A binder for this site on a bacterial DUF1330 domain-containing protein had to reconcile two kinds of chemistry. The largely helical surface offered alanines, leucines, a proline and a phenylalanine, all suited to burial, but among them lay glutamates and other polar groups that are costly to strip of water without supplying a new partner.

The target sequence was: MAVFIVSRVDIAEPERMVEYMRAAPATVEAFGGRYVVRTGNIEVIEGTATCDRMVVLEFPTREQALAWYHSELYRPLRDLRWQVAKASILLLDASAVPAS

The starting binder, a nanobody of 126 residues, was: EVQLVESGGGLVQPGGSLRLSCAASGRTSSIAYMAWYRQAPGKGRELVAGIDSSGSTNYADSVKGRFTISRDNAKNTLYLQMNSLRPEDTAVYYCAAVTLKRDDDNPTQWIATLYWGQGTLVTVSS

Predicted starting complex, target first:
């Protein structure tokens, strides 16, 4: 069952964030994930909430998504991201789509 | 550079077992993660199982309870024990490794590199 990791990111240190953005994709791929959305081009259609970047990752399973996030492989990049950005990260289970 | 060489593929009947091996050579000390992928004819490549440097494992749902990933750090070798094989397991199996290290020239930068082996064919057929 496919799952998605949705991240809203506000970047404090853009130059160091580029380092994270360059290295992170190999770690995502290593756990079977892929980038579905990766953009800084965000238009507010309703409301006032925005962010500097949005990322949507797709993983084959919840187990693989969480294994990636908590892995020793990702940990140094996660630590870097914590230093240079503030993120809100959600895991979405696409298999549970309501009828309405 | 890291080189990966798979072996152990072959023809096996449904319900049978195989053990795949992947020998890693070169600059293996920076390997932080290893995995097995597979690609059936006309299909995309999918993650089968992975193992990190702490020994933590993950598996695709389709192989849980049947396949076991392991590594021998002394031999720099990754294994996949495949039990209760089904025709749907027929594929070329690829070893993968990820290195994560600081750049020698600019040690504030991380370099992550994904390496692939050439693959070994597993055919499950009566």
């Amino acid at each position: 069952m496919a799952v998605f990791i949705v991240s809203r990111v506000d970047i404090a240190e853009p130059e160091r964030m580029v380092e994270y953005m360059r290295a992170a994709p190999a770690t995502v791929e290593a756990f079977g994930g892929r980038y579905v959305v990766r953009t800084g081009n965000i238009e507010v259609i309703e409301g006032t909430a925005t962010c500097d970047r949005m990322v949507v990752l797709e993983f084959p399973t919840r187990e693989q998504a969480l294994a990636w996030y908590h892995s020793e492989l990702y940990r140094p990049l996660r630590d870097l991201r914590w230093q240079v950005a503030k993120a809100s990260i959600l895991l979405l289970d696409a298999s549970a789509v309501p009828a309405s | 550079e890291v080189q990966l060489v798979e072996s152990g593929g072959g023809l096996v009947q449904p319900g049978g077992s195989l053990r795949l091996s992947c020998a890693a050579s070169g600059r293996t000390s920076s390997i932080a993660y290893m995995a097995w992928y597979r690609q059936a004819p006309g299909k995309g490549r999918e993650l089968v199982a992975g193992i990190d440097s702490s020994g933590s494992t993950n598996y695709a749902d389709s192989v849980k309870g049947r396949f076991t990933i392991s590594r021998d750090n002394a031999k720099n070798t990754l294994y996949l024990q495949m039990n209760s094989l089904r025709p749907e397991d027929t594929a070329v199996y690829y070893c993968a490794a990820v290195t994560l290290k600081r750049d020698d020239d600019n040690p504030t930068q991380w370099i992550a590199t994904l390496y692939w082996g050439q693959g070994t064919l597993v055919t499950v057929s009566s």

Residues are numbered sequentially along each chain, without an antibody numbering scheme. All structures and outcomes came from computational prediction, and none was confirmed by experiment.

In the starting model, the binder's Tyr33, in the first antigen-binding loop (CDR1), lay against target Ala30, Phe31 and Leu73 and hydrogen-bonded to the Ala30 backbone. CDR2 touched target Phe31, while CDR3 spread over residues including Ala23, Glu29, Leu73, Pro76 and Leu77. The framework also took part, with Tyr37 bonding to the target backbone and Lys64 pairing with target Glu63. Each candidate was made from, and compared with, the best design so far, called the parent sequence.

The first candidate combined Y33M in CDR1 with A112I in CDR3, and predicted affinity fell. Methionine lacked the ring and hydroxyl of the binder's tyrosine, while isoleucine added branched bulk where alanine had rested on target Ala23. The complex could not be modelled reliably, so the new contacts were unknown and neither swap could be singled out.

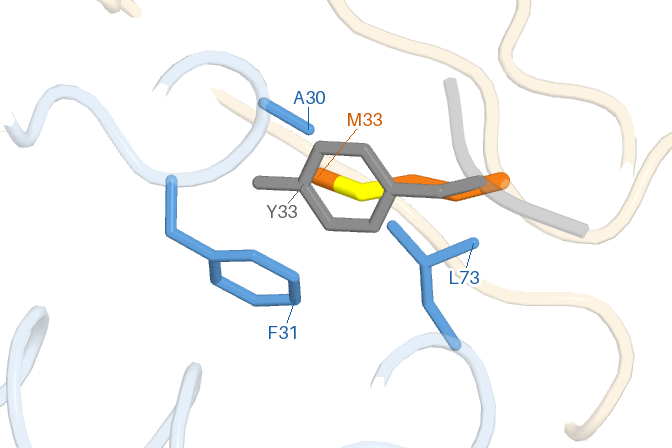
Y33M is shown beside target Ala30, Phe31 and Leu73, with the old side chain in gray, the new one in orange and target residues in blue. Dashes in these pictures mark polar contacts in a single prediction; the text follows the consensus of the predictions, so the two can differ.

With Y33I and the CDR3 swap V98Y, predicted binding was much weaker. Both original side chains had touched target Leu73. Removing a ring from one position and adding one at the other may have spoiled their shared fit, although no dependable arrangement emerged to confirm this.

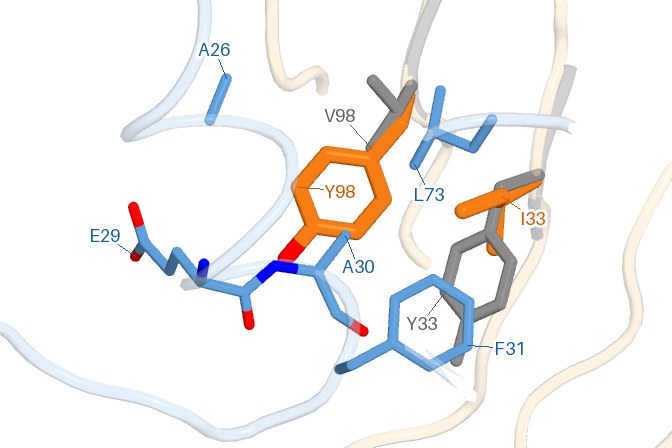
V98Y and Y33I are laid onto the earlier design's pose, near target Ala26, Glu29, Ala30, Phe31 and Leu73.

Pairing A32V in CDR1 with S54T in CDR2 was computed to be unfavorable. The binder's Ala32 had only grazed target Leu73, and its Ser54 had only grazed target Glu72. Both swaps introduced branching near the backbone, which can restrict a loop, but the candidate's placement was uncertain and such faint contacts did not explain the loss.

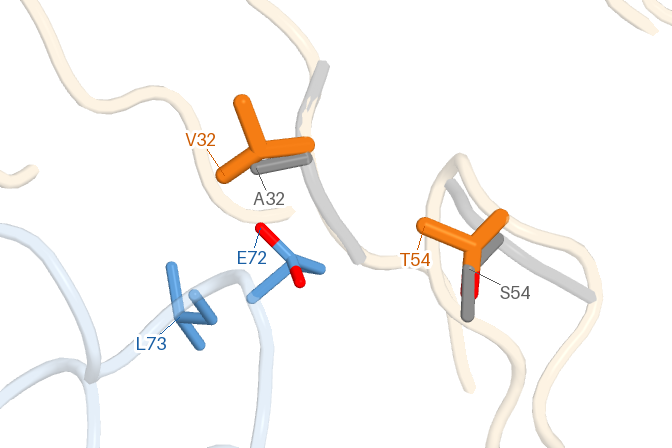
A32V and S54T appear with target Glu72 and Leu73.

A candidate carrying Y33M and the CDR3 swap L100F was expected to be a weaker binder. Binder Leu100 had covered target Leu73 and Pro76. Phenylalanine kept that position hydrophobic but made it larger and flatter, while methionine again removed the tyrosine's ring and hydroxyl. Where the new side chains settled remained unresolved.

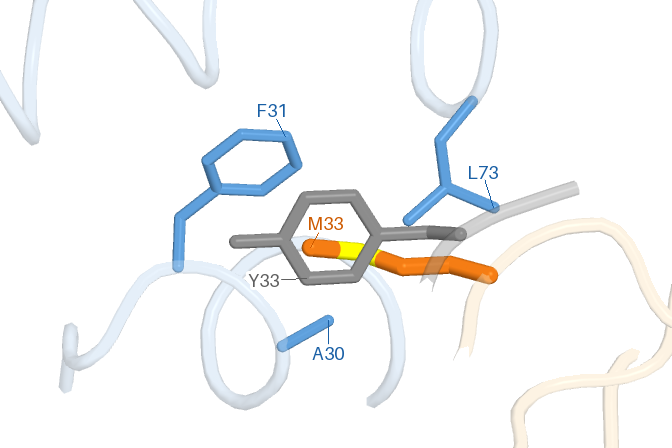
Y33M is drawn against target Ala30, Phe31 and Leu73.

Y33L together with S53T in CDR2 was predicted to be harmful. Binder Ser53 had scarcely reached target Glu72, so the more evident sacrifice was Tyr33, whose hydrogen bond a leucine side chain could not supply. This was only an inference, since the model gave no trustworthy geometry. The starting design remained the parent sequence.

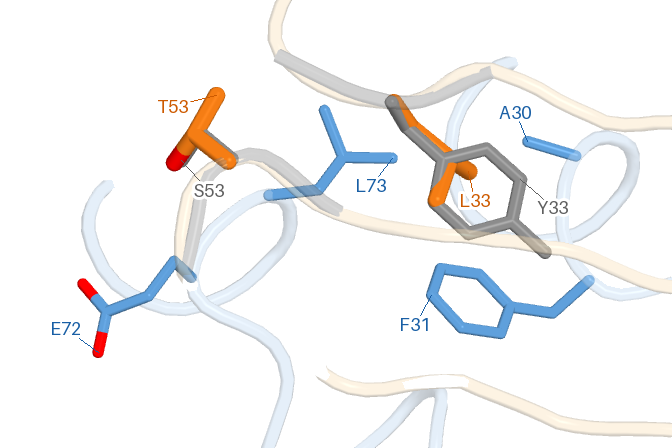
Y33L and S53T are superimposed on the earlier design's pose, with target Ala30, Phe31, Glu72 and Leu73.

Two CDR3 swaps, T108S and L114I, came next, and predicted affinity rose. Binder position 108 brushed target Glu19 with either side chain. At position 114, leucine had leaned on target Glu29 alone, whereas isoleucine also reached Ala26, about a helical turn away. The same atoms, differently branched, seemed to follow the helix better, though the two swaps were not tested apart. Both entered the parent sequence.

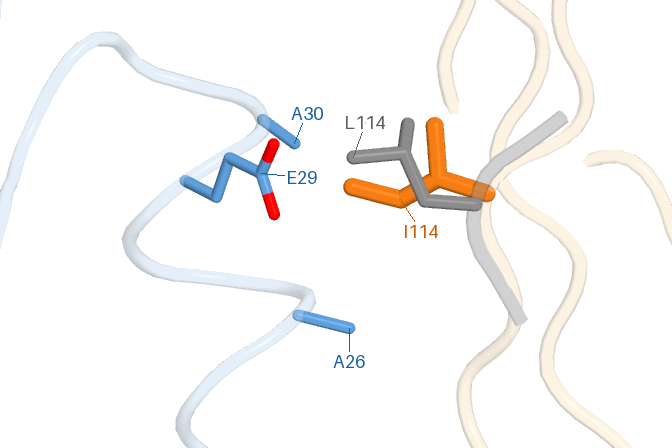
L114I is shown with target Ala26, Glu29 and Ala30.

The combination of Y33W and the CDR2 swap Y59F was computed to be strongly unfavorable. Binder Tyr59 had made only glancing contact with target Gln64. Tryptophan kept position 33 aromatic, but its larger ring and differently placed hydrogen-bond donor may have been ill suited to the space beside target Ala30. No reliable complex was obtained to test that idea.

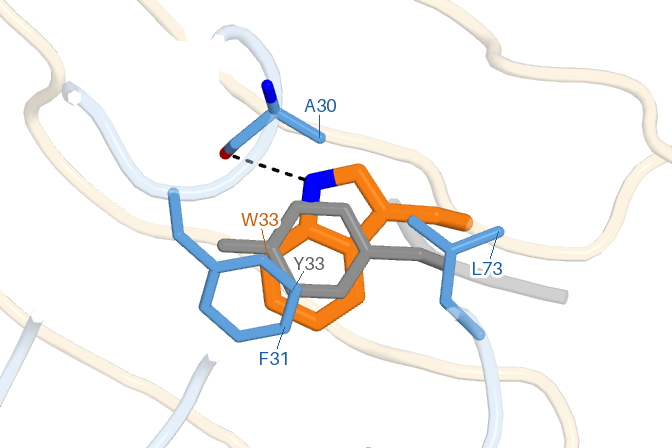
Y33W appears beside target Ala30, Phe31 and Leu73.

When Y33F was joined with L100I, predicted affinity fell sharply. Chemically these were modest swaps, removing a hydroxyl from one binder residue and moving a branch in the other. Yet the binder could no longer be placed with confidence. Loss of the bond to the target's Ala30 backbone was a plausible cause, as was altered packing at binder position 100.

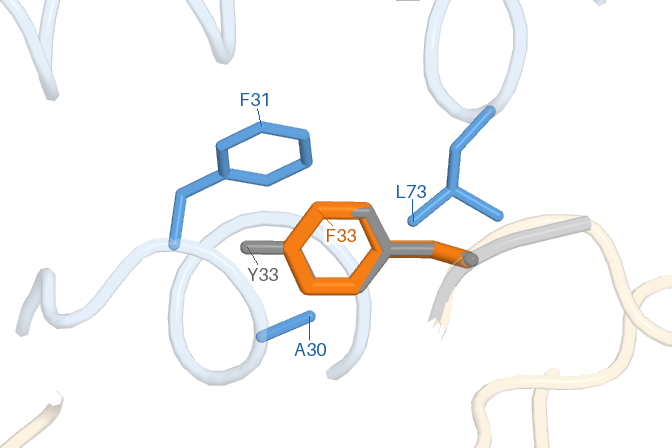
Y33F is laid onto the earlier design's pose, next to target Ala30, Phe31 and Leu73.

S30G in CDR1 and N58V in CDR2 gave a candidate expected to be a stronger binder. Binder position 30 had no persistent target contact before or after. Asn58 had touched target Phe31 and Gln64 and hydrogen-bonded to the latter; valine gave up the bond but kept both neighbors and added target Glu63 and Ala67. Wider packing may have outweighed a polar interaction that water could replace, although glycine might also have eased the conformation of CDR1. Both swaps were carried forward.

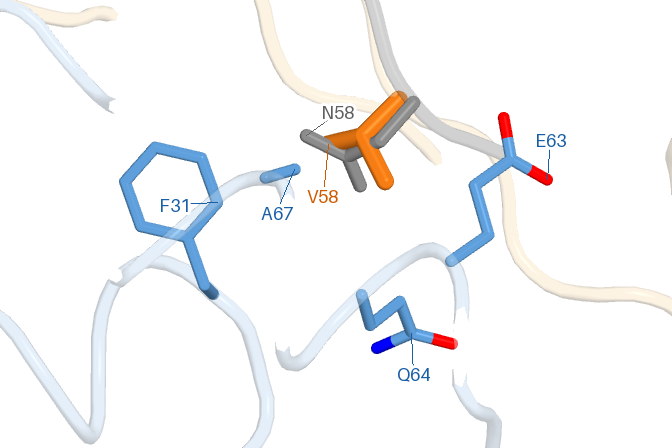
N58V is drawn among target Phe31, Glu63, Gln64 and Ala67.

Introducing two lysines, through A32K and S108K, was predicted to be helpful. Binder Lys32 rested against target Leu73, which alanine had hardly reached, a reminder that lysine has a hydrocarbon stem as well as a charge. Lys108 stayed in marginal contact with target Glu19. Added positive charge may have suited this glutamate-rich site, but neither lysine formed a salt bridge and their contributions were not separated. The parent sequence took up both.

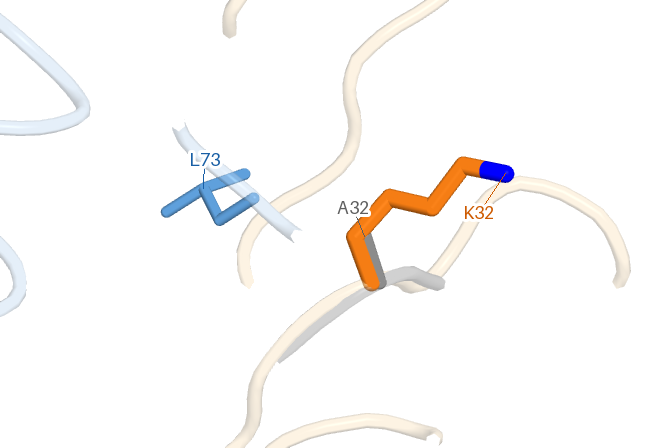
A32K is shown next to target Leu73.

With K32I and L100W, predicted binding was weaker. Isoleucine preserved the contact with target Leu73 but removed a charge. Binder Leu100 had by now settled on target Pro76 and Leu77; tryptophan instead touched Ala23, Leu73 and Leu77 and bonded to the Leu73 backbone. Meanwhile binder Trp110 lost target Pro76 and Leu77, and binder Ala112 lost target Ala23, suggesting that the large ring gained its place at its neighbors' expense. Target Glu72 also acquired a hydrogen bond from binder Ser53, along with the nearby like charge of binder Asp52.

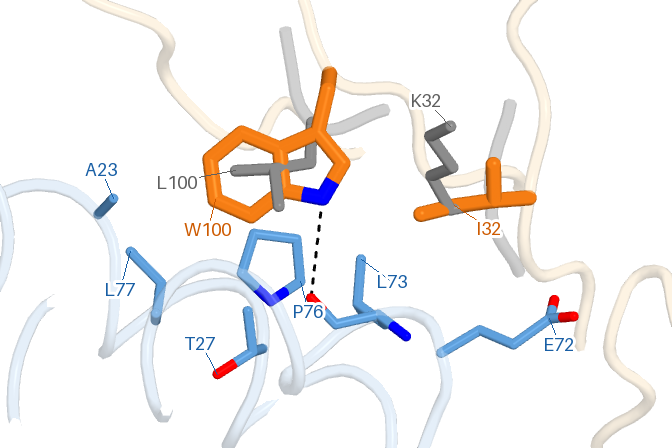
L100W and K32I appear with target Ala23, Thr27, Glu72, Leu73, Pro76 and Leu77.

The swaps V58L and I114Q lowered predicted affinity. Leucine met the same target residues as valine, so its extra carbon found no new partner. Glutamine only skimmed target Ala26, Glu29 and Ala30, where isoleucine had fitted against the first two, and binder Asp61 lost its contact with target Thr61. Looser packing along the helix was a reasonable, though unproven, explanation.

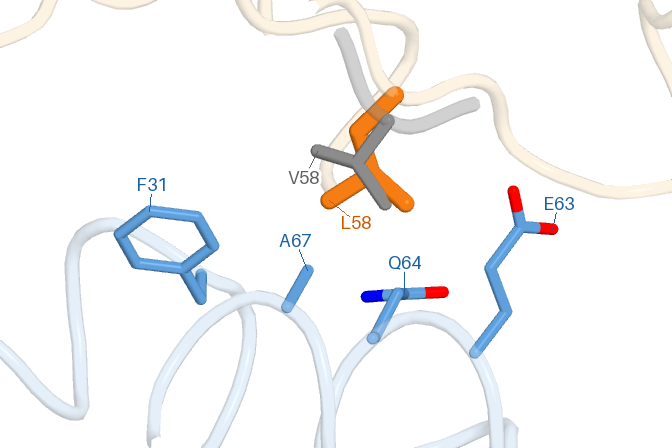
V58L is shown among target Phe31, Glu63, Gln64 and Ala67.

Y33A, accompanied by Q109L in CDR3, was predicted to be very harmful. Alanine still touched target Leu73, but it lost Ala30, Phe31 and the backbone hydrogen bond. Binder Leu109 lay more closely on target Glu19 than glutamine had, and binder Val98 gained contact with target Ala30. These additions apparently could not replace what the tyrosine had provided.

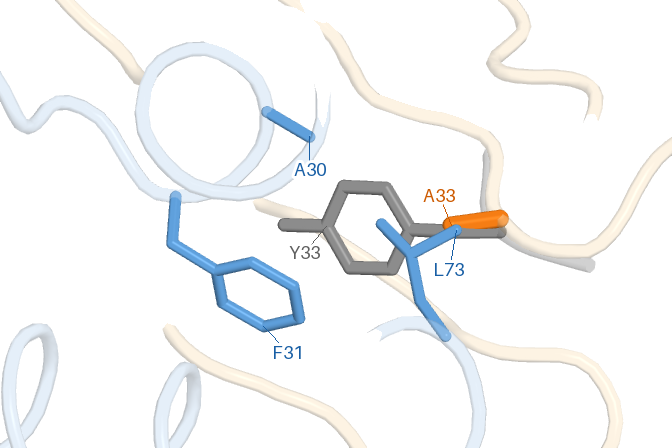
Y33A is drawn with target Ala30, Phe31 and Leu73.

For S53R in CDR2 with R102L in CDR3, the computed effect was unfavorable. The original binder residues had lightly touched target Glu72 and Glu19, respectively, and neither replacement held a lasting contact. Arginine thus found no salt bridge despite the nearby glutamate. Binder Leu47 gained target Gly32, but binder Asp52 came close to target Glu72, and that repulsion may have contributed, as may the removal of positive charge near Glu19.

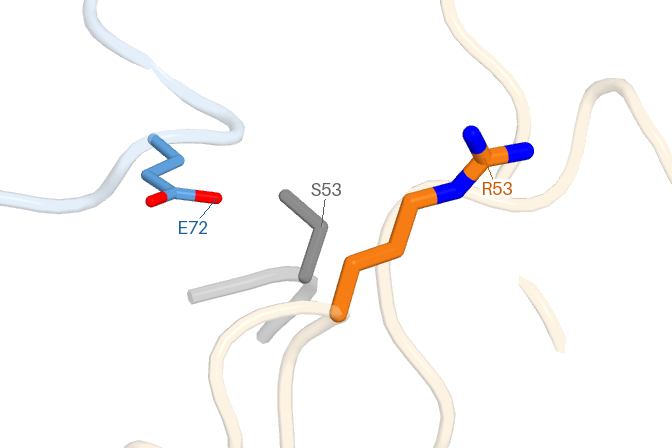
S53R appears with target Glu72.

The candidate bearing K108S and I114R was expected to bind more weakly. Binder Arg114 made both a salt bridge and a backbone hydrogen bond with target Glu29, but gave up isoleucine's contact with Ala26. Binder Asp52 also gained a bond to the target's Glu72 backbone. Exposed polar pairs often repay little of their desolvation cost, so the lost packing may have mattered more. Removing the binder's Lys108 from the vicinity of target Glu19 was another possible cause.

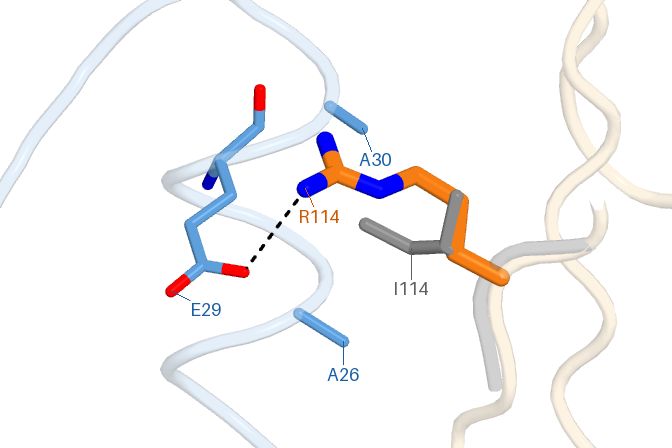
I114R is shown beside target Ala26, Glu29 and Ala30.

Y59F with K108N was predicted to be harmless, leaving binding about unchanged. The two binder positions remained at the fringe, near target Gln64 and Glu19 respectively, and the parent sequence was retained. Unless the effects cancelled, neither the hydroxyl at 59 nor the charge at 108 mattered much, which pointed toward Y33W and I114R as the likelier liabilities in their earlier pairings.

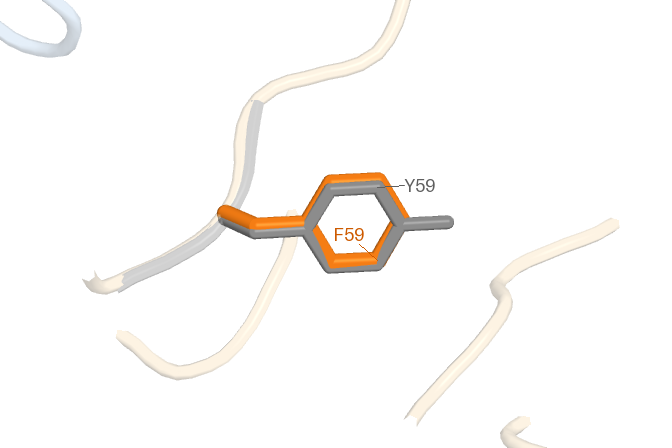
Y59F is shown with no target residue close enough to be drawn.

Combining Y33F with L100Q made predicted binding much weaker. Phenylalanine retained the packing against target Ala30, Phe31 and Leu73, but the hydrogen bond to Ala30 was gone. Binder Gln100 left target Pro76 and Leu77 to touch Leu73 and bond to its backbone. Binder Ser53 again bonded to target Glu72, with the like-charged binder Asp52 close by. The new hydrogen bonds seemed poor compensation for the missing hydroxyl and nonpolar cover, though the loss could not be divided between the swaps.

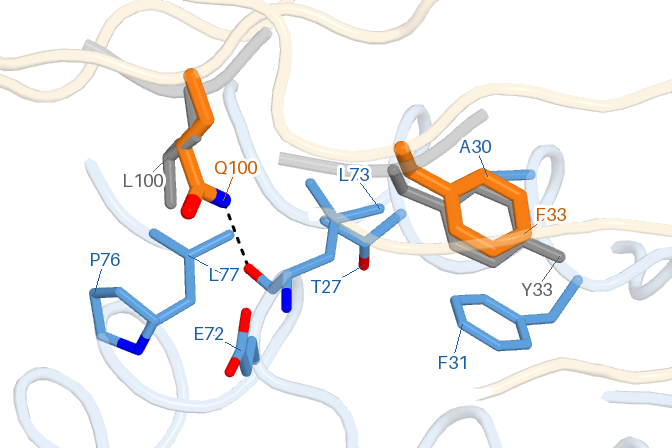
Y33F and L100Q appear with target Thr27, Ala30, Phe31, Glu72, Leu73, Pro76 and Leu77.

The best design overall was the candidate that introduced the two lysines. It differed from the start by S30G, A32K, N58V, T108K and L114I, its interface was modelled with confidence, and its predicted binding was far stronger.

Its sequence was: EVQLVESGGGLVQPGGSLRLSCAASGRTSGIKYMAWYRQAPGKGRELVAGIDSSGSTVYADSVKGRFTISRDNAKNTLYLQMNSLRPEDTAVYYCAAVTLKRDDDNPKQWIATIYWGQGTLVTVSS

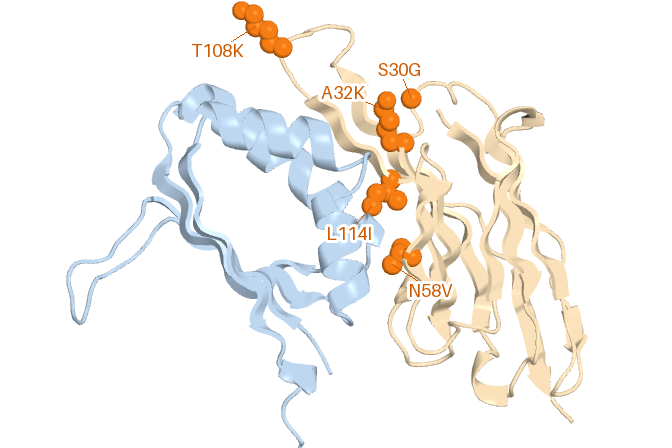
The whole final complex is shown with the target in pale blue, the binder in pale orange and the side chains that differ from the start as orange spheres.

Taken together, the predictions favored a binder that covered the target's nonpolar patches while bonding to its exposed backbone. Binder Tyr33 did both around target Ala30, Phe31 and Leu73, and every candidate that replaced it fared worse, albeit always with a second swap. Binder Tyr37, Leu47, Lys64 and Trp110 were never varied, but supplied further backbone bonds, packing and the salt bridge to target Glu63.

Around these, the predictions favored moderately sized aliphatic side chains on the binder: valine at 58 against target Phe31 and Ala67, leucine at 100 over target Pro76 and Leu77, and isoleucine at 114 along target Ala26 and Glu29. Lysine at binder position 32 was well accommodated beside target Leu73, while positions 59 and 108 appeared more permissive. The changes to avoid, on this paired evidence, were replacing the binder's Tyr33, crowding its CDR3 with a large ring at 100, and trading fitted nonpolar contacts at 100 or 114 for polar ones, even when these offered a new hydrogen bond or salt bridge.